A Helical Minibinder Against Phosphoribosyl-ATP Pyrophosphatase

One glutamate stood at the centre of the site on phosphoribosyl-ATP pyrophosphatase, on a helix that also presented basic side chains, further acids and a small nonpolar patch. A 94-residue minibinder lay against this surface with its second and third helices. The structures and changes in binding described here were all predicted, and none was measured.

Target sequence: MDYLQELWEVILNRVKNPREGSYTSKIAMKGKGYAARKVGEEAVEVIVAALEEGKDSLVYEAADLIYHLMVLLAISGVSWEEVVKELESRARHRGGGSAGSGG

Starting binder: GRSPRPVSDITDEDIEALLEKMLEVERAFVERLREEGIPPDHAARDELNDELYEAGIAFLNARGYDLEPGTAEAITVFQQFLLLYRIYRRKLAQ

The two are predicted to dock like this:
């Protein structure tokens, strides 16, 4: 099935049930502020990769951004499913007309 | 009680000095990796960014900005300087 959903479940488990040697658990132990900062850092790297580097770098940094975003969501009590549902809602509104988009 | 300076007071001179400080921090970090035989991979970059964050916040706080680590203000200020630094750094490497 959806690998992003599988990844989310692993991340959520590592946040809720910390494990020795787990990078995800280490981020969670450092707290929401640290996790949020890492999201910002990966966003910067995506920008640099897109504008100054190449496709391989962009793939790598995009994956890192998605990963760190999921960690922040888990720490914040927001599920990946909620985010997907929001995106699905936007697609339904696009199909109904441009006036409903962007909300 | 002191009154912290707003981040809108950050001058071009502060920006230039901060970028030079970040360069000093990175040069020292890279030399440590070389001495230890560690390649400059993504794990090393993650550690470097932690050091750049700490040095950048300390730099600004020495100038009266009083940024609290972990707050949205500190993180967004650092994100802006990290982007500037990465672009500056890449031009130096060319």
């Amino acid at each position: 099935m959806d690998y992003l959903q599988e990844l989310w479940e692993v991340i959520l488990n590592r946040v809720k049930n910390p494990r020795e040697g787990s990078y995800t658990s280490k981020i969670a132990m450092k707290g929401k502020g640290y996790a949020a900062r890492k999201v910002g850092e990966e966003a910067v790297e995506v920008i640099v990769a897109a504008l100054e580097e190449g496709k391989d770098s962009l793939v790598y940094e995009a994956a890192d951004l998605i990963y760190h975003l999921m960690v922040l969501l888990a720490i914040s009590g927001v599920s990946w499913e909620e985010v997907v549902k929001e995106l699905e809602s936007r697609a339904r509104h696009r199909g109904g007309g441009s006036a409903g988009s962007g909300g | 009680g002191r009154s912290p300076r707003p981040v809108s007071d950050i001058t071009d001179e502060d920006i230039e000095a901060l970028l030079e400080k970040m360069l000093e921090v990175e040069r020292a970090f890279v030399e440590r990796l070389r001495e230890e035989g560690i390649p400059p991979d993504h794990a090393a970059r993650d550690e470097l960014n932690d050091e750049l964050y700490e040095a950048g916040i300390a730099f600004l706080n020495a100038r009266g900005y009083d940024l609290e680590p972990g707050t949205a203000e500190a993180i967004t200020v650092f994100q802006q300087f990290l982007l500037l630094y990465r672009i500056y750094r890449r031009k130096l490497a060319q």

The central glutamate was the target's Glu41, covered by the binder's Asn49, Phe78 and Leu82. Each mutant was made from the current lead, the best design up to that point, and compared with it. All mutations were in the binder.

The first mutant was R45K/Y53E. The binder's Arg45 had formed salt bridges with the target's Glu42, Glu45 and Glu61, and Tyr53 had rested on the target's Arg37. The bottom line was poorer predicted binding, and the starting design stayed. No reliable complex emerged. Since lysine kept the positive charge, losing the ring against Arg37 was a plausible cause, though untested alone.

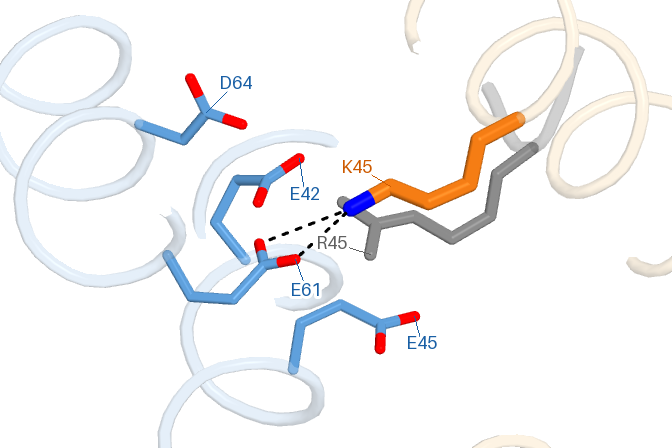
R45K beside the target's Glu42, Glu45, Glu61 and Asp64, with the old side chain gray, the new one orange and target residues blue. Each close-up shows one of several predicted models, with close polar atoms joined by dashes; the text follows the consensus of the predictions, so the two can differ.

H42A/R45P replaced His42, which lay against the target's Tyr60, and the salt-bridging Arg45. Once these were in place, binding was expected to decrease. The binder found no dependable position. Proline removed a charge facing an acidic cluster and tends to disrupt helices, and either effect could have contributed.

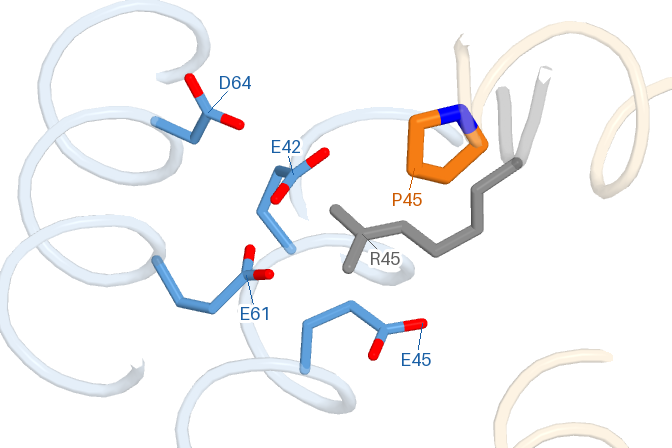
R45P near the target's Glu42, Glu45, Glu61 and Asp64.

In Y53R/I75F/L83D, the original Tyr53 and Ile75 had both touched the target's Arg37, and Leu83 its Val44. Benchmarked against the current lead, the mutant ranked lower for predicted binding. Its placement was uncertain, and each mutation was suspect: arginine faced another arginine, phenylalanine added bulk, and aspartate brought charge to a nonpolar contact.

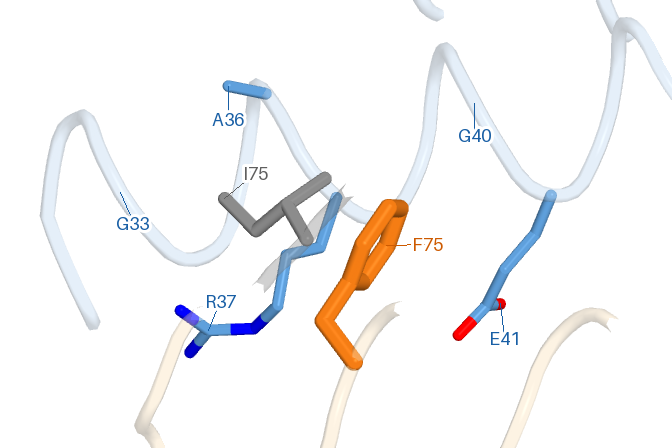
I75F near the target's Gly33, Arg37 and Gly40.

R45K/I75Y altered Arg45 at the target's acidic cluster and Ile75 at its Arg37. The net prediction was weaker binding. No credible pose was obtained. As in the preceding mutant, a ring at binder position 75 may have been too large, although its effect could not be separated from the lysine's.

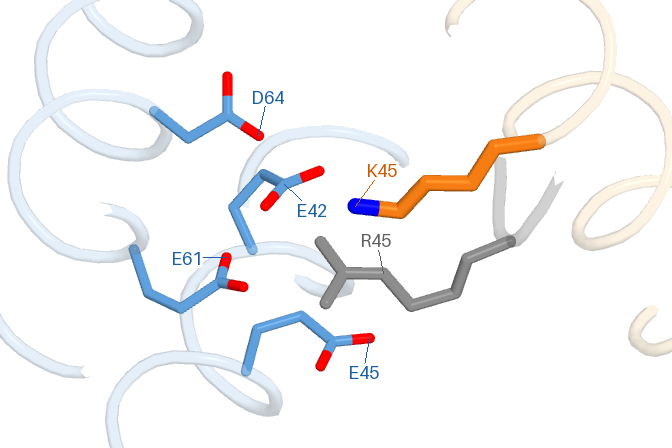
R45K facing the target's Glu42, Glu45, Glu61 and Asp64.

D46H/K91R came next. Asp46 had made a salt bridge and a backbone hydrogen bond with the target's Lys38 while sitting near its like-charged Glu41, and Lys91 had no lasting contact. Binding was expected to increase, and the mutant became the current lead. His46 kept the backbone bond, and both packed against and hydrogen-bonded to the target's Tyr23, while Arg91 remained unengaged. Relief of repulsion and the new tyrosine contact probably outweighed the lost salt bridge, though D46H was not tried alone.

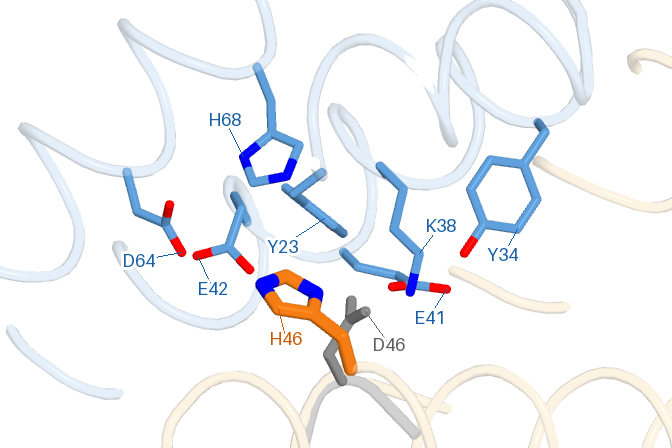
D46H among the target's Tyr23, Lys38 and Glu41.

Q79L/R90A changed Gln79, which lay on the target's Gly40, and Arg90, which bonded to the backbone of its Glu52 and paired with its Glu53. The mutant ranked higher for predicted binding and took over as lead. Leu79 covered the target's Gly40 and Glu41. Ala90 still touched the target's Glu52, which the binder's Arg91 and Gln94 now reached too. Glycine leaves a hollow on a helix, and leucine may have filled it without burying a polar amide, though the rearrangement at Glu52 could also have helped.

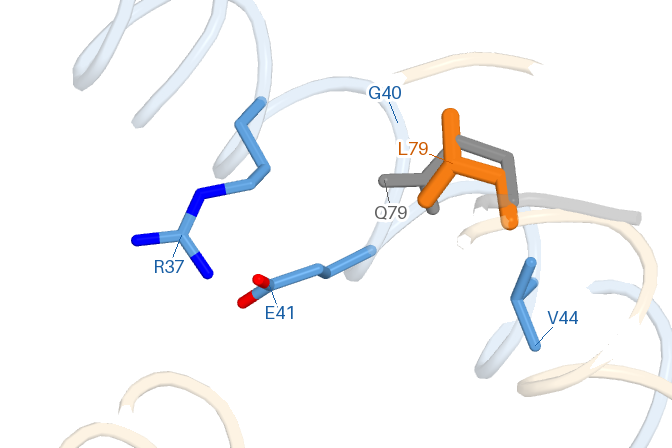
Q79L over the target's Gly40, Glu41 and Val44.

L82I/L83I exchanged two leucines for their isomer. Leu82 had covered the target's Glu41 and Val44, and Leu83 its Val44 and Ile47. The outcome was much poorer predicted binding. No trustworthy complex formed. Isoleucine branches closer to the backbone and is less comfortable in a helix, which suggested that shape mattered here beyond hydrophobicity.

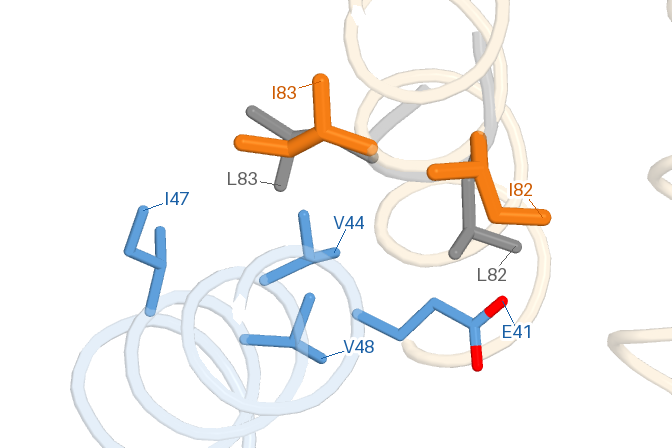
L82I and L83I against the target's Glu41, Val44, Ile47 and Val48.

In A43E/R45K/H46S, Ala43 had lacked a stable contact, Arg45 had by now paired with the target's Glu42, Glu61 and Asp64, and His46 had touched its Tyr23 and Lys38. Binding was expected to rise, and all three mutations were carried forward. Glu43 settled against the target's Tyr23, Lys45 kept the salt bridges, and Ser46 hydrogen-bonded to the target's Tyr23 and Lys38. Elsewhere, the binder's His42 traded its bonds to the target's Tyr60 and Asp64 for a backbone bond to Tyr60, and Arg86 released the target's Glu53. The small hydroxyl may have fitted better than histidine. Lysine was evidently tolerated, casting suspicion on the mutations that had accompanied it earlier.

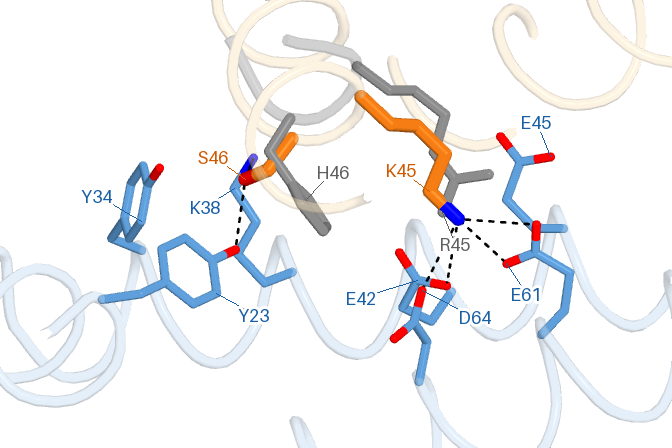
R45K and H46S with the target's Tyr23, Lys38, Glu42, Glu61 and Asp64.

K45R/D50A/L83Y altered Lys45 at the acidic cluster, Leu83 on the target's Val44 and Ile47, and Asp50, which paired with its Lys30, Arg37 and Lys38 and hydrogen-bonded to its Tyr34. Against the current lead, predicted binding ranked far lower. The pose could not be established. Arginine had served at position 45 before, so the likelier causes were losing the acid from a basic patch and crowding position 83.

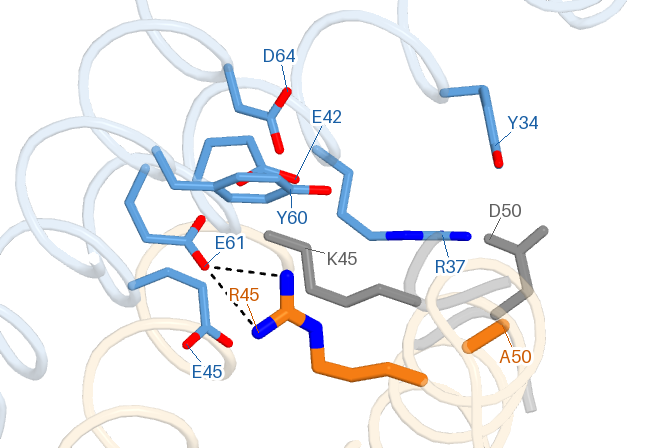
K45R and D50A near the target's Tyr34, Arg37, Glu42, Glu61 and Asp64.

H42I replaced a histidine whose only steady contact was a backbone hydrogen bond with the target's Tyr60. The result was improved predicted binding, and a new lead. Ile42 nestled against the target's Tyr23, Asp64, Tyr67 and His68. The binder's Glu43 also gained a salt bridge to the target's Lys26, and Ser46 packed against its Lys38. This lone mutation earned the credit, probably because a compact hydrocarbon suited the ring-lined recess.

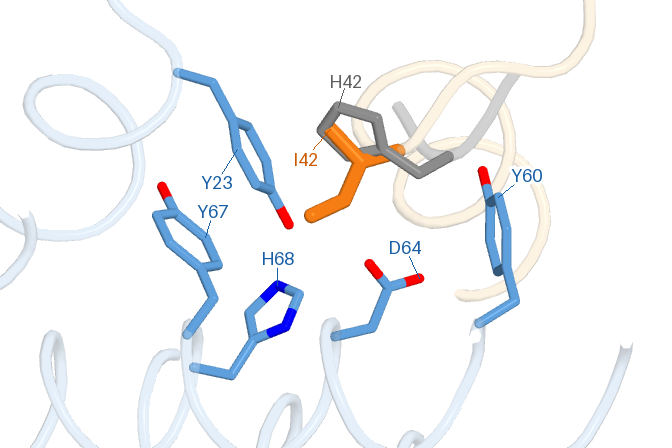
H42I among the target's Tyr23, Asp64, Tyr67 and His68.

L79A/R91W changed Leu79, on the target's Gly40 and Glu41, and Arg91, now salt-bridged to its Glu52. Binding was expected to fall sharply. Ala79 only grazed the target's Val44, while Trp91 touched and hydrogen-bonded to Glu52 without pairing charges. Emptying the space over the glycine and losing the salt bridge probably shared the cost.

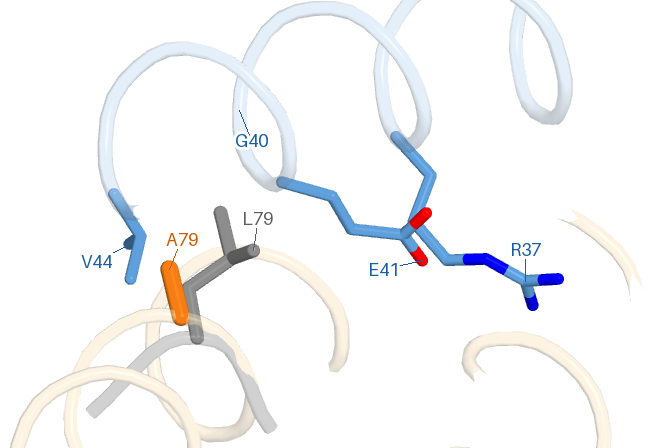
L79A opposite the target's Gly40, Glu41 and Val44.

Y53Q on its own removed the ring that lay on the target's Arg37. The mutant ranked below the current lead for predicted binding. Gln53 still touched the arginine, but an amide presumably offered less than a broad aromatic face, which can also attract a cation. That reading fitted the earlier glutamate and arginine mutants at this position.

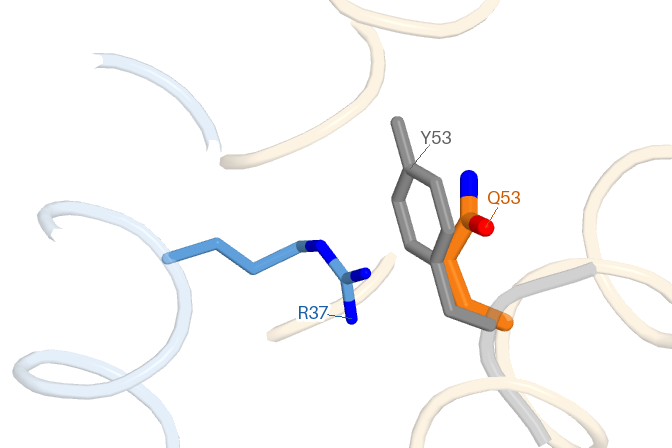
Y53Q beside the target's Arg37.

L19F/E26D/F81I involved two residues of the first helix and one of the third, none in regular contact with the target. The verdict was better predicted binding, and the mutant became the current lead. The new residues also stayed clear of the target, although the binder's Ile87 now reached the target's Glu52. The contacts did not really explain the gain; altered packing within the binder was one possibility.

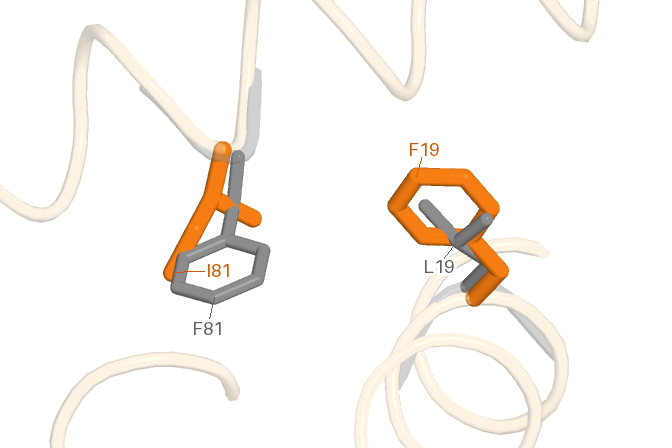
L19F and F81I, with no target residue near enough to be drawn.

R2P/V30Q/T71S changed two loop residues and one in the first helix, none of which had engaged the target. Binding was expected to stay about level, and the lead was retained. The replacements made no steady contacts either. Ile87 lost its touch on the target's Glu52, suggesting that this contact counted for little.

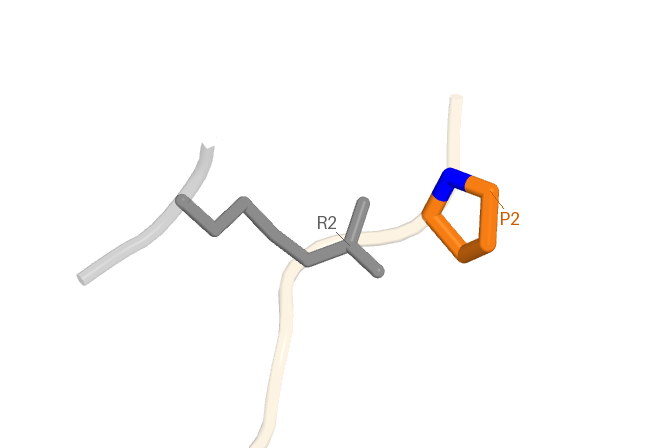
R2P with the old binder laid onto the new pose and no target residue within drawing distance.

L82H/R86N replaced Leu82, on the target's Glu41 and Val44, and Arg86, salt-bridged to its Glu45. Predicted binding ranked far below that of the current lead. His82 kept the leucine's partners and, along with Asn49, hydrogen-bonded to the target's Glu45. Asn86 touched the target's Val48, and Leu83 left its Ile47. The new hydrogen bonds apparently could not repay the loss of a charge pair and of a nonpolar cover for the valine.

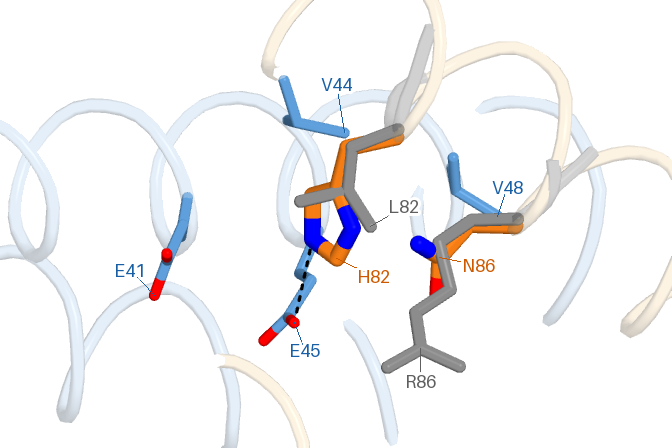
L82H and R86N with the target's Glu41, Val44, Glu45 and Val48.

I75T/L83S put hydroxyl side chains in place of Ile75, on the target's Arg37, and Leu83, on its Val44 and Ile47. On balance, predicted binding was poorer. Thr75 still met Arg37, but Ser83 reached only Val44, and the binder's Ile87 and Gln94 let go of the target's Glu52. Smaller, more polar residues probably buried less nonpolar surface.

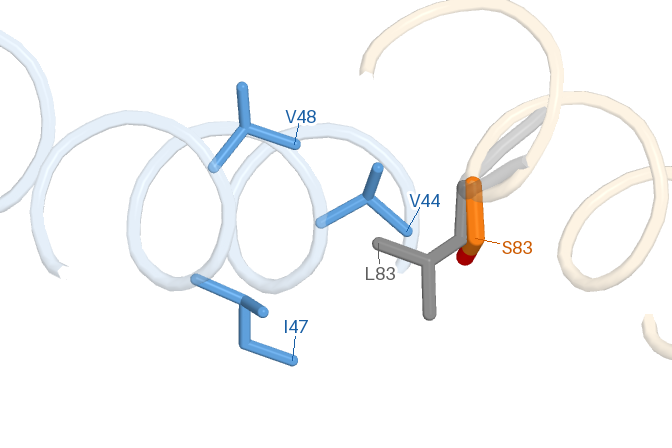
L83S facing the target's Val44, Ile47 and Val48.

In S46Y/Y53D/Q94K, Ser46 had bonded to the target's Tyr23 and Lys38, Tyr53 had rested on its Arg37, and Gln94 had bonded to the backbone of its Glu52. Binding was expected to decrease greatly. No convincing arrangement was found. Tyrosine may have overfilled a position that had accepted histidine and serine, and the ring at position 53 was again missing.

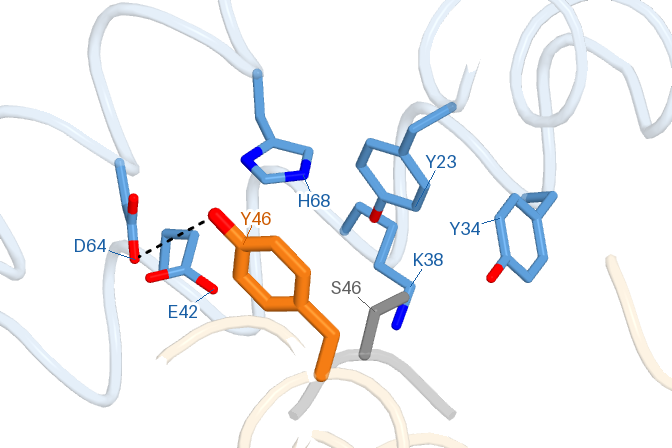
S46Y among the target's Tyr23, Tyr34, Lys38 and Glu42.

R86Y alone replaced the arginine that lay against and paired with the target's Glu45. It ranked lower for predicted binding than the current lead. Tyr86 spread over the target's Glu45 and Val48, and the binder's Asn49 gained a hydrogen bond to Glu45. Wider packing seemed a poor substitute for positive charge, consistent with the asparagine mutant.

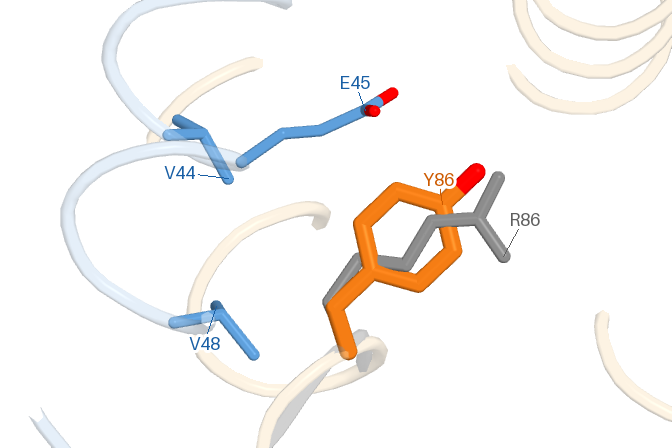
R86Y over the target's Val44, Glu45 and Val48.

K45M/F78Y/L83V altered Lys45, paired with the target's Glu42, Glu61 and Asp64, Phe78 on its Glu41, and Leu83 on its Val44 and Ile47. The upshot was much weaker predicted binding. Met45 held no steady contact, Tyr78 scarcely met Glu41, and Val83 reached only Val44. The binder's Asp50 also lost the target's Lys30, and Gln94 its Glu52. Leaving the acidic cluster without a cation probably hurt, though all three positions gave up contacts.

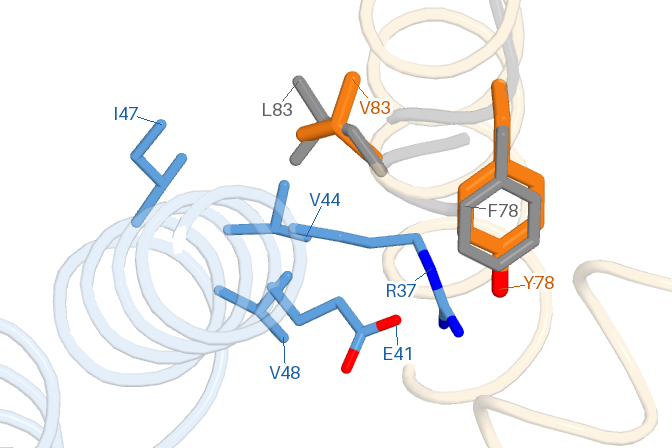
F78Y and L83V near the target's Glu41, Val44 and Ile47.

The best design was therefore the lead established by L19F/E26D/F81I. Relative to the start it carried L19F/E26D/H42I/A43E/R45K/D46S/Q79L/F81I/R90A/K91R, and it ranked far higher for predicted binding, with a confidently modelled interface.

Final binder: GRSPRPVSDITDEDIEALFEKMLEVDRAFVERLREEGIPPDIEAKSELNDELYEAGIAFLNARGYDLEPGTAEAITVFLQILLLYRIYRARLAQ

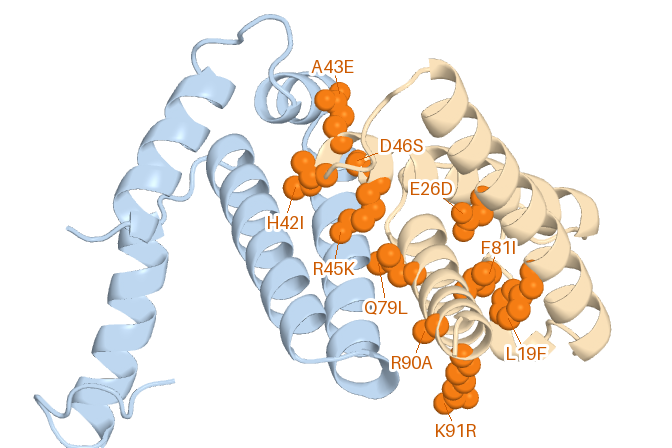
The whole final complex, with the target pale blue, the binder pale orange and side chains that differ from the start as orange spheres.

On the binder's second helix, the predictions favored isoleucine at 42 in the recess by the target's Tyr23, Tyr67 and His68, and tyrosine at 53 against its Arg37. Each was supported by a single mutation. Combined mutants pointed to a cation at 45 for the target's Glu42, Glu61 and Asp64, a small hydrogen-bonding residue at 46 for its Tyr23 and Lys38, and acids at 43 and 50 facing its basic residues.

On the third helix, they favored Ile75 and Phe78 with leucines at 79, 82 and 83, covering the target's surface from Arg37 past Gly40 and Glu41 to Val44 and Ile47. Arginine was preferred at 86 for the target's Glu45 and, less certainly, at 91 for its Glu52. The changes to avoid, judged mostly from combined mutants, were shrinking those leucines or making them polar or beta-branched, placing large rings at 46, 75 or 83, removing the ring at 53, and neutralizing the charges at 45, 50 or 86.